Designing a minibinder for a phage head-tail adapter protein

The target is a phage head-tail adapter protein from a bacterial source, or possibly one domain of it. Its binding site combines strands bearing aromatic and other nonpolar side chains with a short acidic helix and neighbouring loops.

Target sequence: MTECQIFLIHPGEKQTDDEKTPVFAQVYPIGRDEFQAAGVNGYKAENRFDVWAEEYDEQPELQFGKKRLTIYRTYGVRADGKIELYAAERVGNYGR

Starting binder, a helical design of 89 residues: DNRALAHIPAMLAEAKTEEETEFNLERLRNLFLKRFRRRAGSAGAEEAARELRSKARELLPPVKRGEMSAEEYIRRIIEYQEELIRAGQ

Structure prediction before any mutation:
Amino acid sequence: MTECQIFLIHPGEKQTDDEKTPVFAQVYPIGRDEFQAAGVNGYKAENRFDVWAEEYDEQPELQFGKKRLTIYRTYGVRADGKIELYAAERVGNYGR
Amino acid sequence: DNRALAHIPAMLAEAKTEEETEFNLERLRNLFLKRFRRRAGSAGAEEAARELRSKARELLPPVKRGEMSAEEYIRRIIEYQEELIRAGQ
Repeated sequence: MTECQIFLIHPGEKQTDDEKTPVFAQVYPIGRDEFQAAGVNGYKAENRFDVWAEEYDEQPELQFGKKRLTIYRTYGVRADGKIELYAAERVGNYGR
Repeated sequence: DNRALAHIPAMLAEAKTEEETEFNLERLRNLFLKRFRRRAGSAGAEEAARELRSKARELLPPVKRGEMSAEEYIRRIIEYQEELIRAGQ
């Protein structure tokens, strides 16, 4: 398990108006079934991000290092208070 | 239940750099504003958040010098959040 800083993003009307919320996430690789399912739905998914559910406010995107990812699926809230965020790059067009 | 309440102050007590401290203070502020607005409304929320941030920073040197345990720091921050919310109700 690896913890890292990420930013949860509510996109603004302009790119400079993005609302970024700093959180720590536990980062896990996704399994083959999730990778294949995401690919069928047009996502190039690699990681799952577990964050404290109370810190998640339905943001549609996150920043992971240099990558800006779309949160295409969530699972939670778990008994430990975490929510799982499944996030990926958009295939063909990299949005903000 | 109270895991998020303890998590951020625990990371503040463990922070090694000013950058880590500032990151976690901003996390604390964001979570507190959410809780304050839910329970006490928006009036006074930003001022209360500034007070919480100031207290959380003020109590760090004793923790870093080993004069206060991380557990005591967490307890004081949780209690102060509750105090601010009740005062705003």

The target's strands supply Gln5, Phe7, Pro22, Val23, Phe24 and Trp52, its helix Glu54 and Glu55, and its loops Tyr56, Asp57, Ala79 and Asp80. All structures and binding outcomes here come from computation, not measurement. Each variant edits the best binder so far, called the reference, and is compared with it. The starting design is the first reference.

1. What happens on changing binder Met11 to Phe and Phe23 to Tyr? Met11 rests on target Phe24, while Phe23 lies against target Gln5, Phe7, Pro22, Val23 and Phe24. Prediction: The pair impairs binding in silico, and no reliable complex emerges. Extra bulk or a hydroxyl may fit this largely nonpolar patch poorly, though either edit could be responsible.

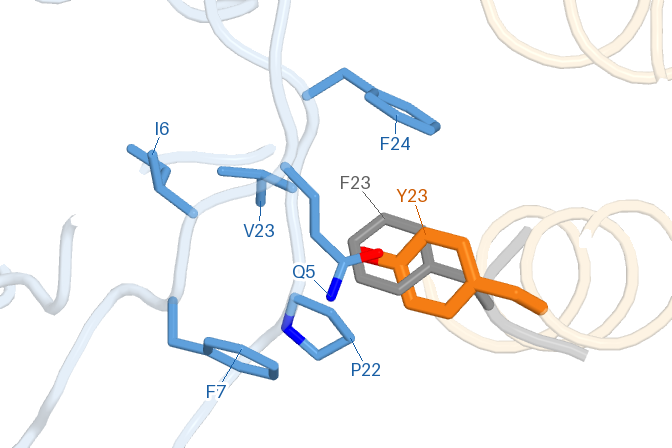
Phe23 to Tyr near target Gln5, Phe7 and Phe24, with the old side chain gray, the new one orange and target residues blue. The close-ups each come from a single predicted structure, whose polar contacts are dashed; a bond that most other predictions lack is treated as absent in the text.

2. What about Glu26 to Asp and Arg27 to Met, in binder helix 2? Both original residues touch target Pro22, and Arg27 also meets Val23 and Phe24 and forms a salt bridge with Glu55. Prediction: This variant underperforms in silico, and its placement is uncertain. Shorter reach at position 26 or lost charge at 27 may contribute.

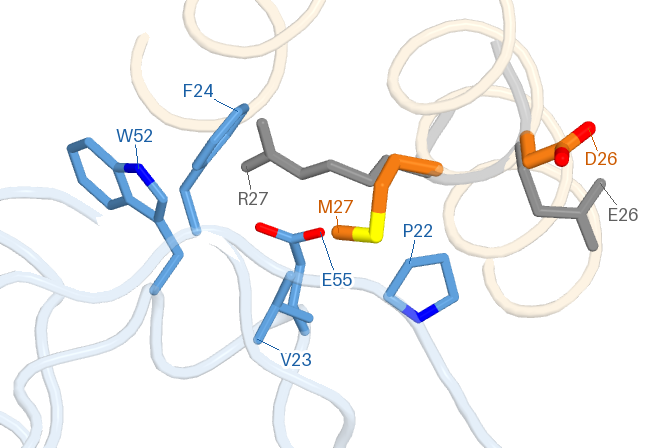
Arg27 to Met and Glu26 to Asp, overlaid on the earlier pose near target Pro22, Phe24 and Glu55.

3. How does the binder respond to Thr21 to Val in helix 2 and Glu51 to Ile in helix 3? Neither original residue keeps contact with the target. Prediction: Binding is expected to stay about the same, so the reference stands. The new side chains also stay off the target, which may explain the indifference.

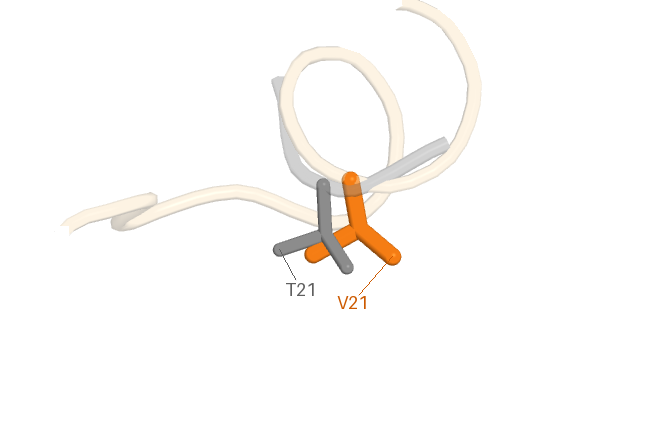
Thr21 to Val, with no target residue near enough to draw.

4. What follows from Ile8 to Lys in helix 1 and Lys34 to Asn in helix 2? Ile8 grazes target Glu55, and Lys34 hydrogen-bonds to the backbone of target Glu54. Prediction: The edits are predicted to be damaging, leaving no dependable binding geometry. Asparagine may be too short to replace lysine, but its effect cannot be separated from the edit at position 8.

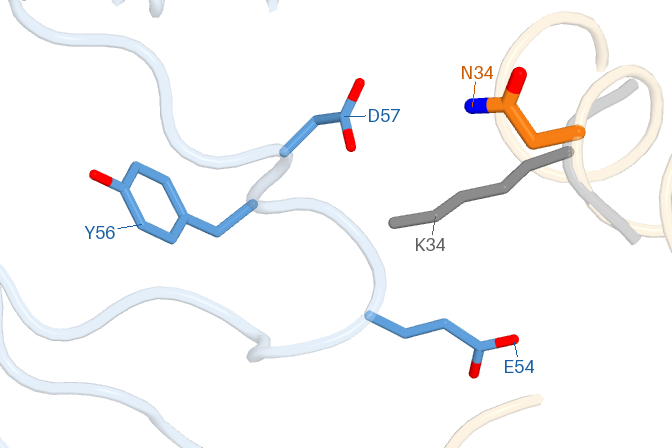
Lys34 to Asn, overlaid on the earlier pose beside target Glu54, Tyr56 and Asp57.

5. What if helix 2 takes Arg27 to Ala and Arg35 to Asn? Arg27 lies along target Pro22 to Phe24 and pairs with Glu55, while Arg35 pairs with target Glu54. Prediction: The combination is predicted to impair binding, and the binder cannot be placed with confidence. Removing both positive charges facing the acidic helix is a plausible cause.

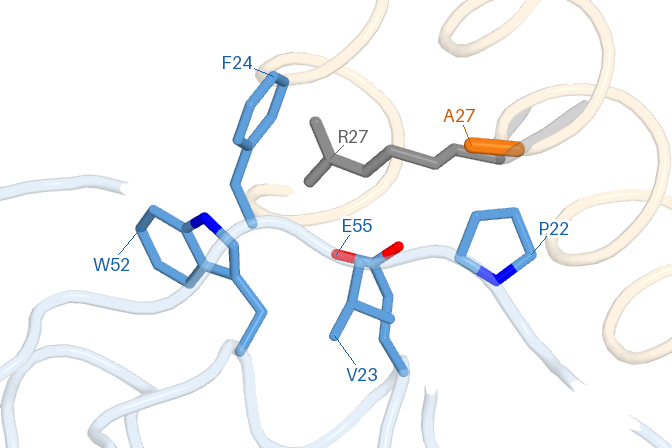
Arg27 to Ala, overlaid on the earlier pose near target Pro22, Phe24 and Glu55.

6. Where do Ala4 to Asn in helix 1 and Leu31 to Arg in helix 2 lead? Ala4 brushes target Trp52 and Glu54, and Leu31 leans on that same glutamate. Prediction: In silico, the variant underperforms the reference. Arginine might seem a natural partner for glutamate, but there is no trustworthy pose to explain the result.

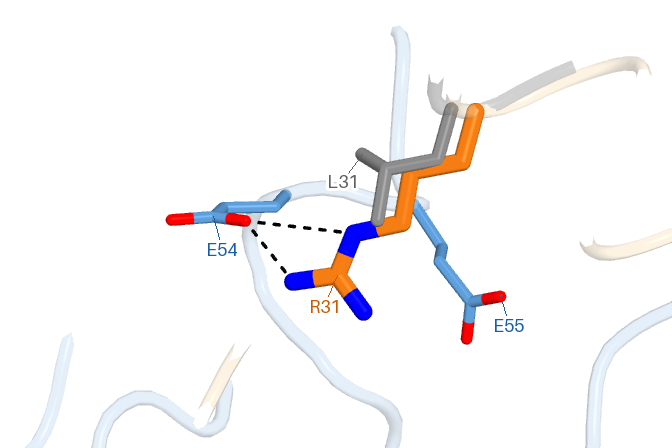
Leu31 to Arg beside target Glu54 and Glu55.

7. What comes of Arg3 to Lys with Arg27 to Pro? Arg3, in helix 1, touches target Asp80 and hydrogen-bonds to the backbone of Ala79 and Asp80. Arg27 spans the target's Pro22 strand and Glu55. Prediction: These edits are predicted to impair binding, with the docking left unresolved. Proline may distort helix 2, and lysine may not reproduce arginine's hydrogen bonds.

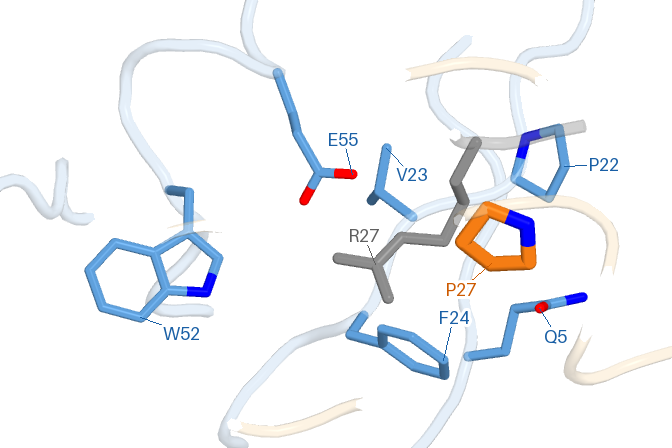
Arg27 to Pro near target Pro22, Val23, Phe24 and Glu55.

8. How do Leu12 to Met in helix 1 and Thr21 to Val in helix 2 fare together? Neither position has a lasting target contact. Prediction: They are predicted to improve binding greatly, and both enter the reference. Neither new residue engages the target, but binder Asn2 now meets target Trp52, Ala4 meets target Glu55, and His7 gains packing on target Phe24 while losing its hydrogen bond to Trp52. The helices may have settled differently, although the contacts give no direct explanation.

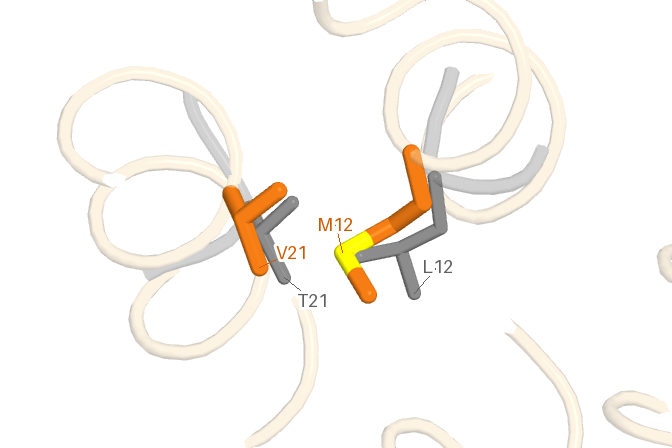
Leu12 to Met and Thr21 to Val, with no target residue within drawing range.

9. What is the effect of Arg27 to Lys and Lys34 to Ala? Arg27 still lies on the target's Pro22 strand and pairs with Glu55. Lys34 bonds to the target's Glu54 backbone and here forms a salt bridge with Asp57. Prediction: The variant is predicted to be severely damaging and yields no convincing pose. Alanine cannot make Lys34's polar contacts, and keeping a charge at position 27 apparently does not compensate.

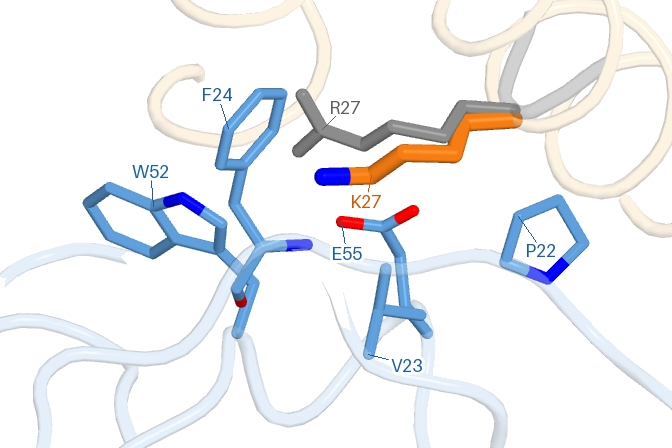
Arg27 to Lys, overlaid on the earlier pose near target Pro22, Phe24 and Glu55.

10. And Arg27 to Ala with Pro62 to Arg? Arg27 contacts target Pro22, Val23, Phe24 and Glu55, whereas Pro62, in helix 3, has no steady target partner. Prediction: This variant outperforms the reference in silico and replaces it. Ala27 only skims Pro22 and Glu55, and Arg62 stays off the target. Binder Arg3 gains packing on target Trp52 and backbone hydrogen bonds to Ala79 and Asp80, while binder Asn2 and Ala4 lose their recent contacts. The gains at Arg3, or an effect of Arg62 on the fold, may outweigh the lost salt bridge.

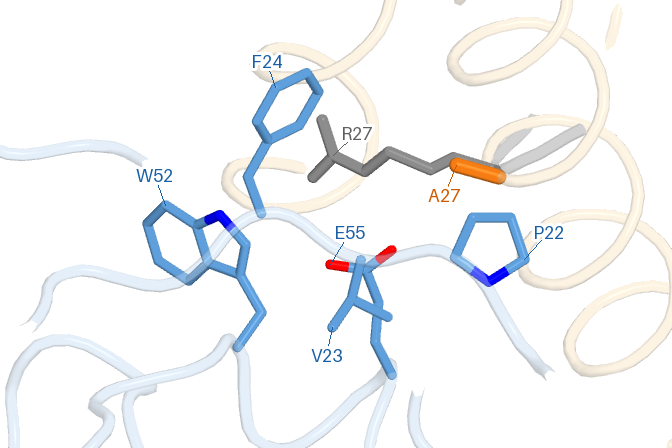
Arg27 to Ala near target Pro22, Val23, Phe24 and Glu55.

11. What do Pro9 to Val and Ala27 to Arg bring? Pro9, in helix 1, holds no target contact, and Ala27 lightly touches target Pro22 and Glu55. Prediction: The pair is predicted to be highly advantageous and is carried forward. Arg27 recovers its strand packing and its salt bridge to Glu55. Binder Lys34 gains packing and a salt bridge with target Asp57, while binder Asn24 leaves target Phe24. The restored arginine probably helps, and removing a proline may steady helix 1, but their shares are unknown.

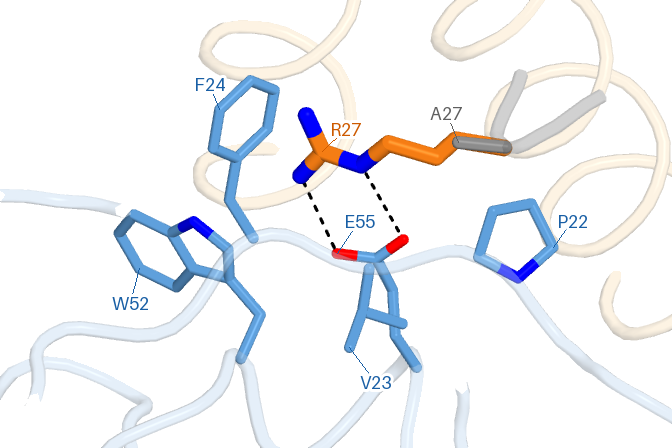
Ala27 to Arg near target Pro22, Val23, Phe24 and Glu55.

12. What happens with Arg3 to Tyr and Phe23 to Ser? Arg3 lies against target Trp52 and Asp80 and bonds to the loop backbone, while Phe23 covers the patch around target Phe7 and Phe24. Prediction: The edits are expected to impair binding. Tyr3 keeps the packing without the hydrogen bonds, and Ser23 offers only a hydrogen bond to target Gln5. Binder His7 and Lys34 also lose packing on target Phe24 and Asp57, respectively. Serine is probably too small to cover the patch.

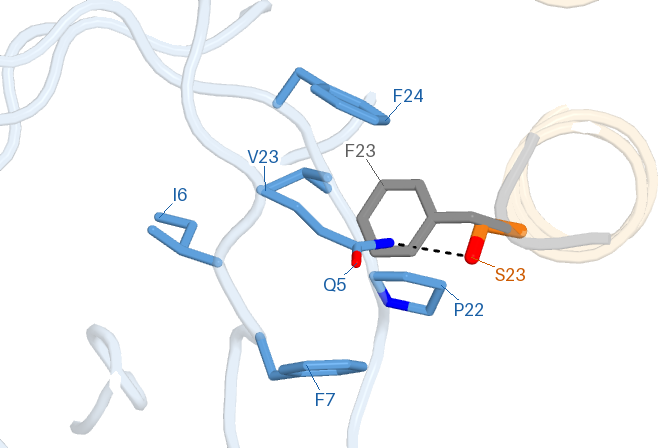
Phe23 to Ser among target Gln5, Phe7, Pro22 and Phe24.

13. How about Arg3 to Met and Arg35 to His? Arg3 engages target Trp52 and the Ala79–Asp80 backbone, and Arg35 forms a salt bridge with target Glu54. Prediction: This design underperforms in silico. Met3 still rests on Trp52 and Asp80 but makes no backbone bonds, and His35 scarcely reaches Glu54. Packing alone seems a poor substitute for these polar contacts.

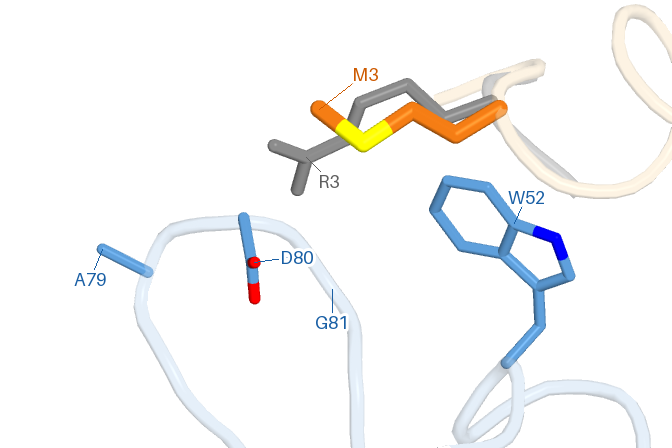
Arg3 to Met beside target Trp52, Ala79, Asp80 and Gly81.

14. What results from Leu31 to Phe and Lys34 to Glu? Leu31 touches target Glu54, while Lys34 bonds to the backbone of target Glu54 and Tyr56 and pairs with Asp57. Prediction: Together they are predicted to impair binding sharply. Phe31 keeps the contact with Glu54, but Glu34 disengages, and a new salt bridge from binder Arg38 to Glu54 does not make up the loss. Repulsion between Glu34 and this acidic surface is a likely contributor.

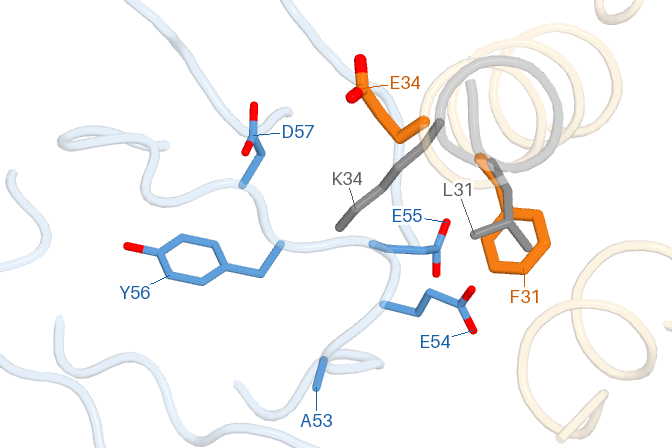
Lys34 to Glu and Leu31 to Phe near target Glu54, Tyr56 and Asp57.

15. Where do Glu14 to Met in helix 1 and Ile74 to Thr in helix 4 leave the design? Neither original residue consistently touches the target. Prediction: The edits are predicted to be tolerated, with little net change, and are not kept. Both new residues remain outside the interface. Binder Lys34 loses its packing and salt bridge with target Asp57, suggesting that this particular pairing is dispensable.

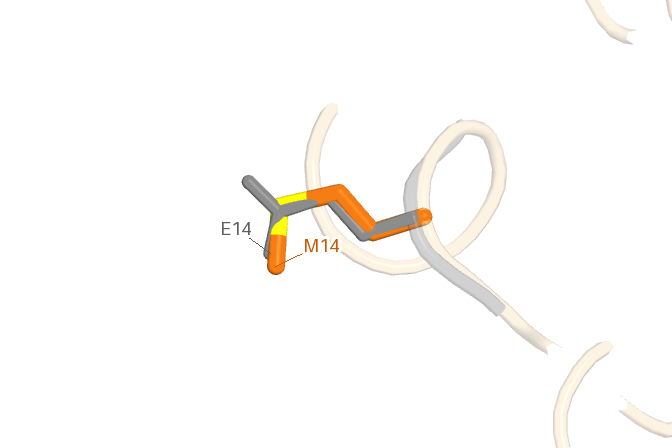
Glu14 to Met, with no target residue close enough to show.

16. What is the outcome of Arg3 to Lys with Arg27 to Ser? Arg3 meets target Trp52, Ala79 and Asp80, and Arg27 meets the target's Pro22 strand and Glu55. Prediction: The variant underperforms by a wide margin in silico. Lys3 retains only Trp52, and Ser27 only hydrogen-bonds to the Pro22 backbone. Binder His7 gains a hydrogen bond to target Trp52 and binder Asn24 returns to target Phe24, but giving up both arginines probably costs more than these contacts repay.

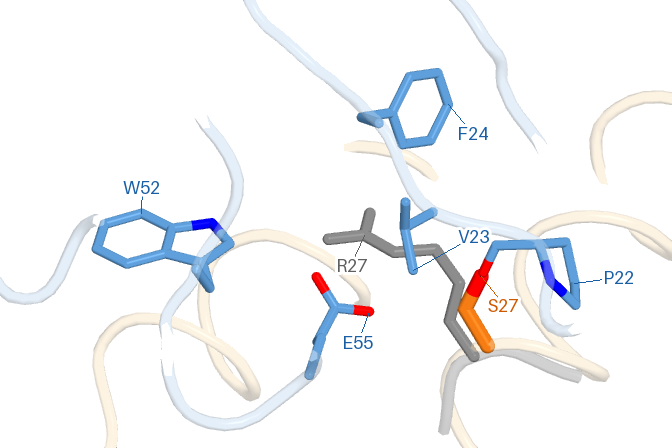
Arg27 to Ser near target Pro22, Val23, Phe24 and Glu55.

17. How does Arg27 to Ala behave alongside Ala49 to Trp? Arg27 has its usual contacts with the target strand and Glu55, and Ala49, in helix 3, has no stable ones. Prediction: The pair is predicted to be damaging. Ala27 hardly reaches the target, and Trp49 does not engage it. Binder His7 again bonds to target Trp52 and Asn24 touches target Phe24, while Lys34 loses packing on target Asp57. Set beside variant 10, this suggests that the result of losing Arg27 depends on the accompanying sequence.

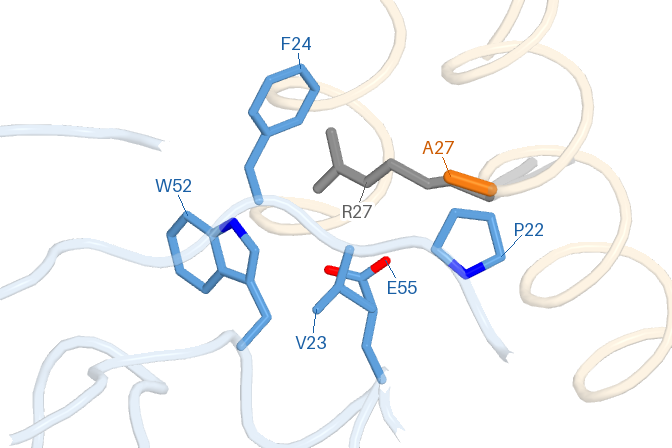
Arg27 to Ala beside target Pro22, Phe24, Trp52 and Glu55.

18. What do Met12 to Leu in helix 1 and Ala43 to Gly in a binder loop do? Neither position is in steady contact with the target. Prediction: Computed binding is essentially unchanged, and the reference stays. The new residues remain off the target, and binder Lys34 lets go of target Asp57. Since Met12 can be reversed here at no evident cost, the gain in variant 8 cannot simply be credited to methionine.

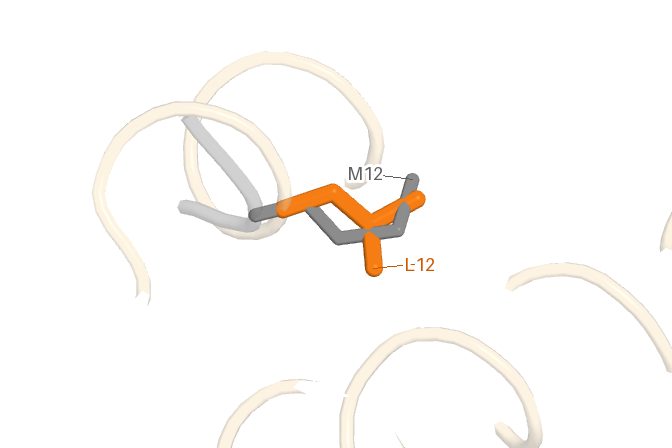
Met12 to Leu, with no target residue near enough to appear.

The best design overall is variant 11, predicted to bind far better than the start. It carries Pro9 to Val, Leu12 to Met, Thr21 to Val and Pro62 to Arg. None of these residues steadily touches the target, so any benefit is presumably indirect, perhaps through helix shape or packing.

Final sequence: DNRALAHIVAMMAEAKTEEEVEFNLERLRNLFLKRFRRRAGSAGAEEAARELRSKARELLPRVKRGEMSAEEYIRRIIEYQEELIRAGQ

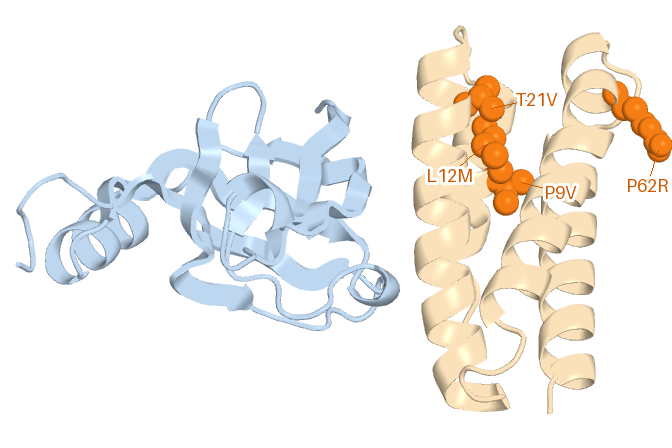
The final complex, with the target pale blue, the binder pale orange and side chains that differ from the start as orange spheres.

The predictions favor a binder whose first two helices cover the target's nonpolar strands and bring positive charge to its acidic edges. Binder position 23 suits phenylalanine, spread over the patch around target Phe7 and Phe24, with binder His7 and Met11 also resting on Phe24. Position 3 suits arginine, which can both lie against target Trp52 and bond to the Ala79–Asp80 backbone. Arginine is generally favored at 27, reaching from the target strand to Glu55, although one improved variant lacks it. Facing target Glu54, the favored set is Leu31 for packing, Lys34 for backbone hydrogen bonds and Arg35 for a salt bridge.

Because the edits come in pairs, these preferences remain inferences. The predictions argue against an acidic or short side chain at 34, a small polar one at 23, and removing several interface arginines together. They favor keeping that binding face intact while exploring the positions that support it, including prolines within helices.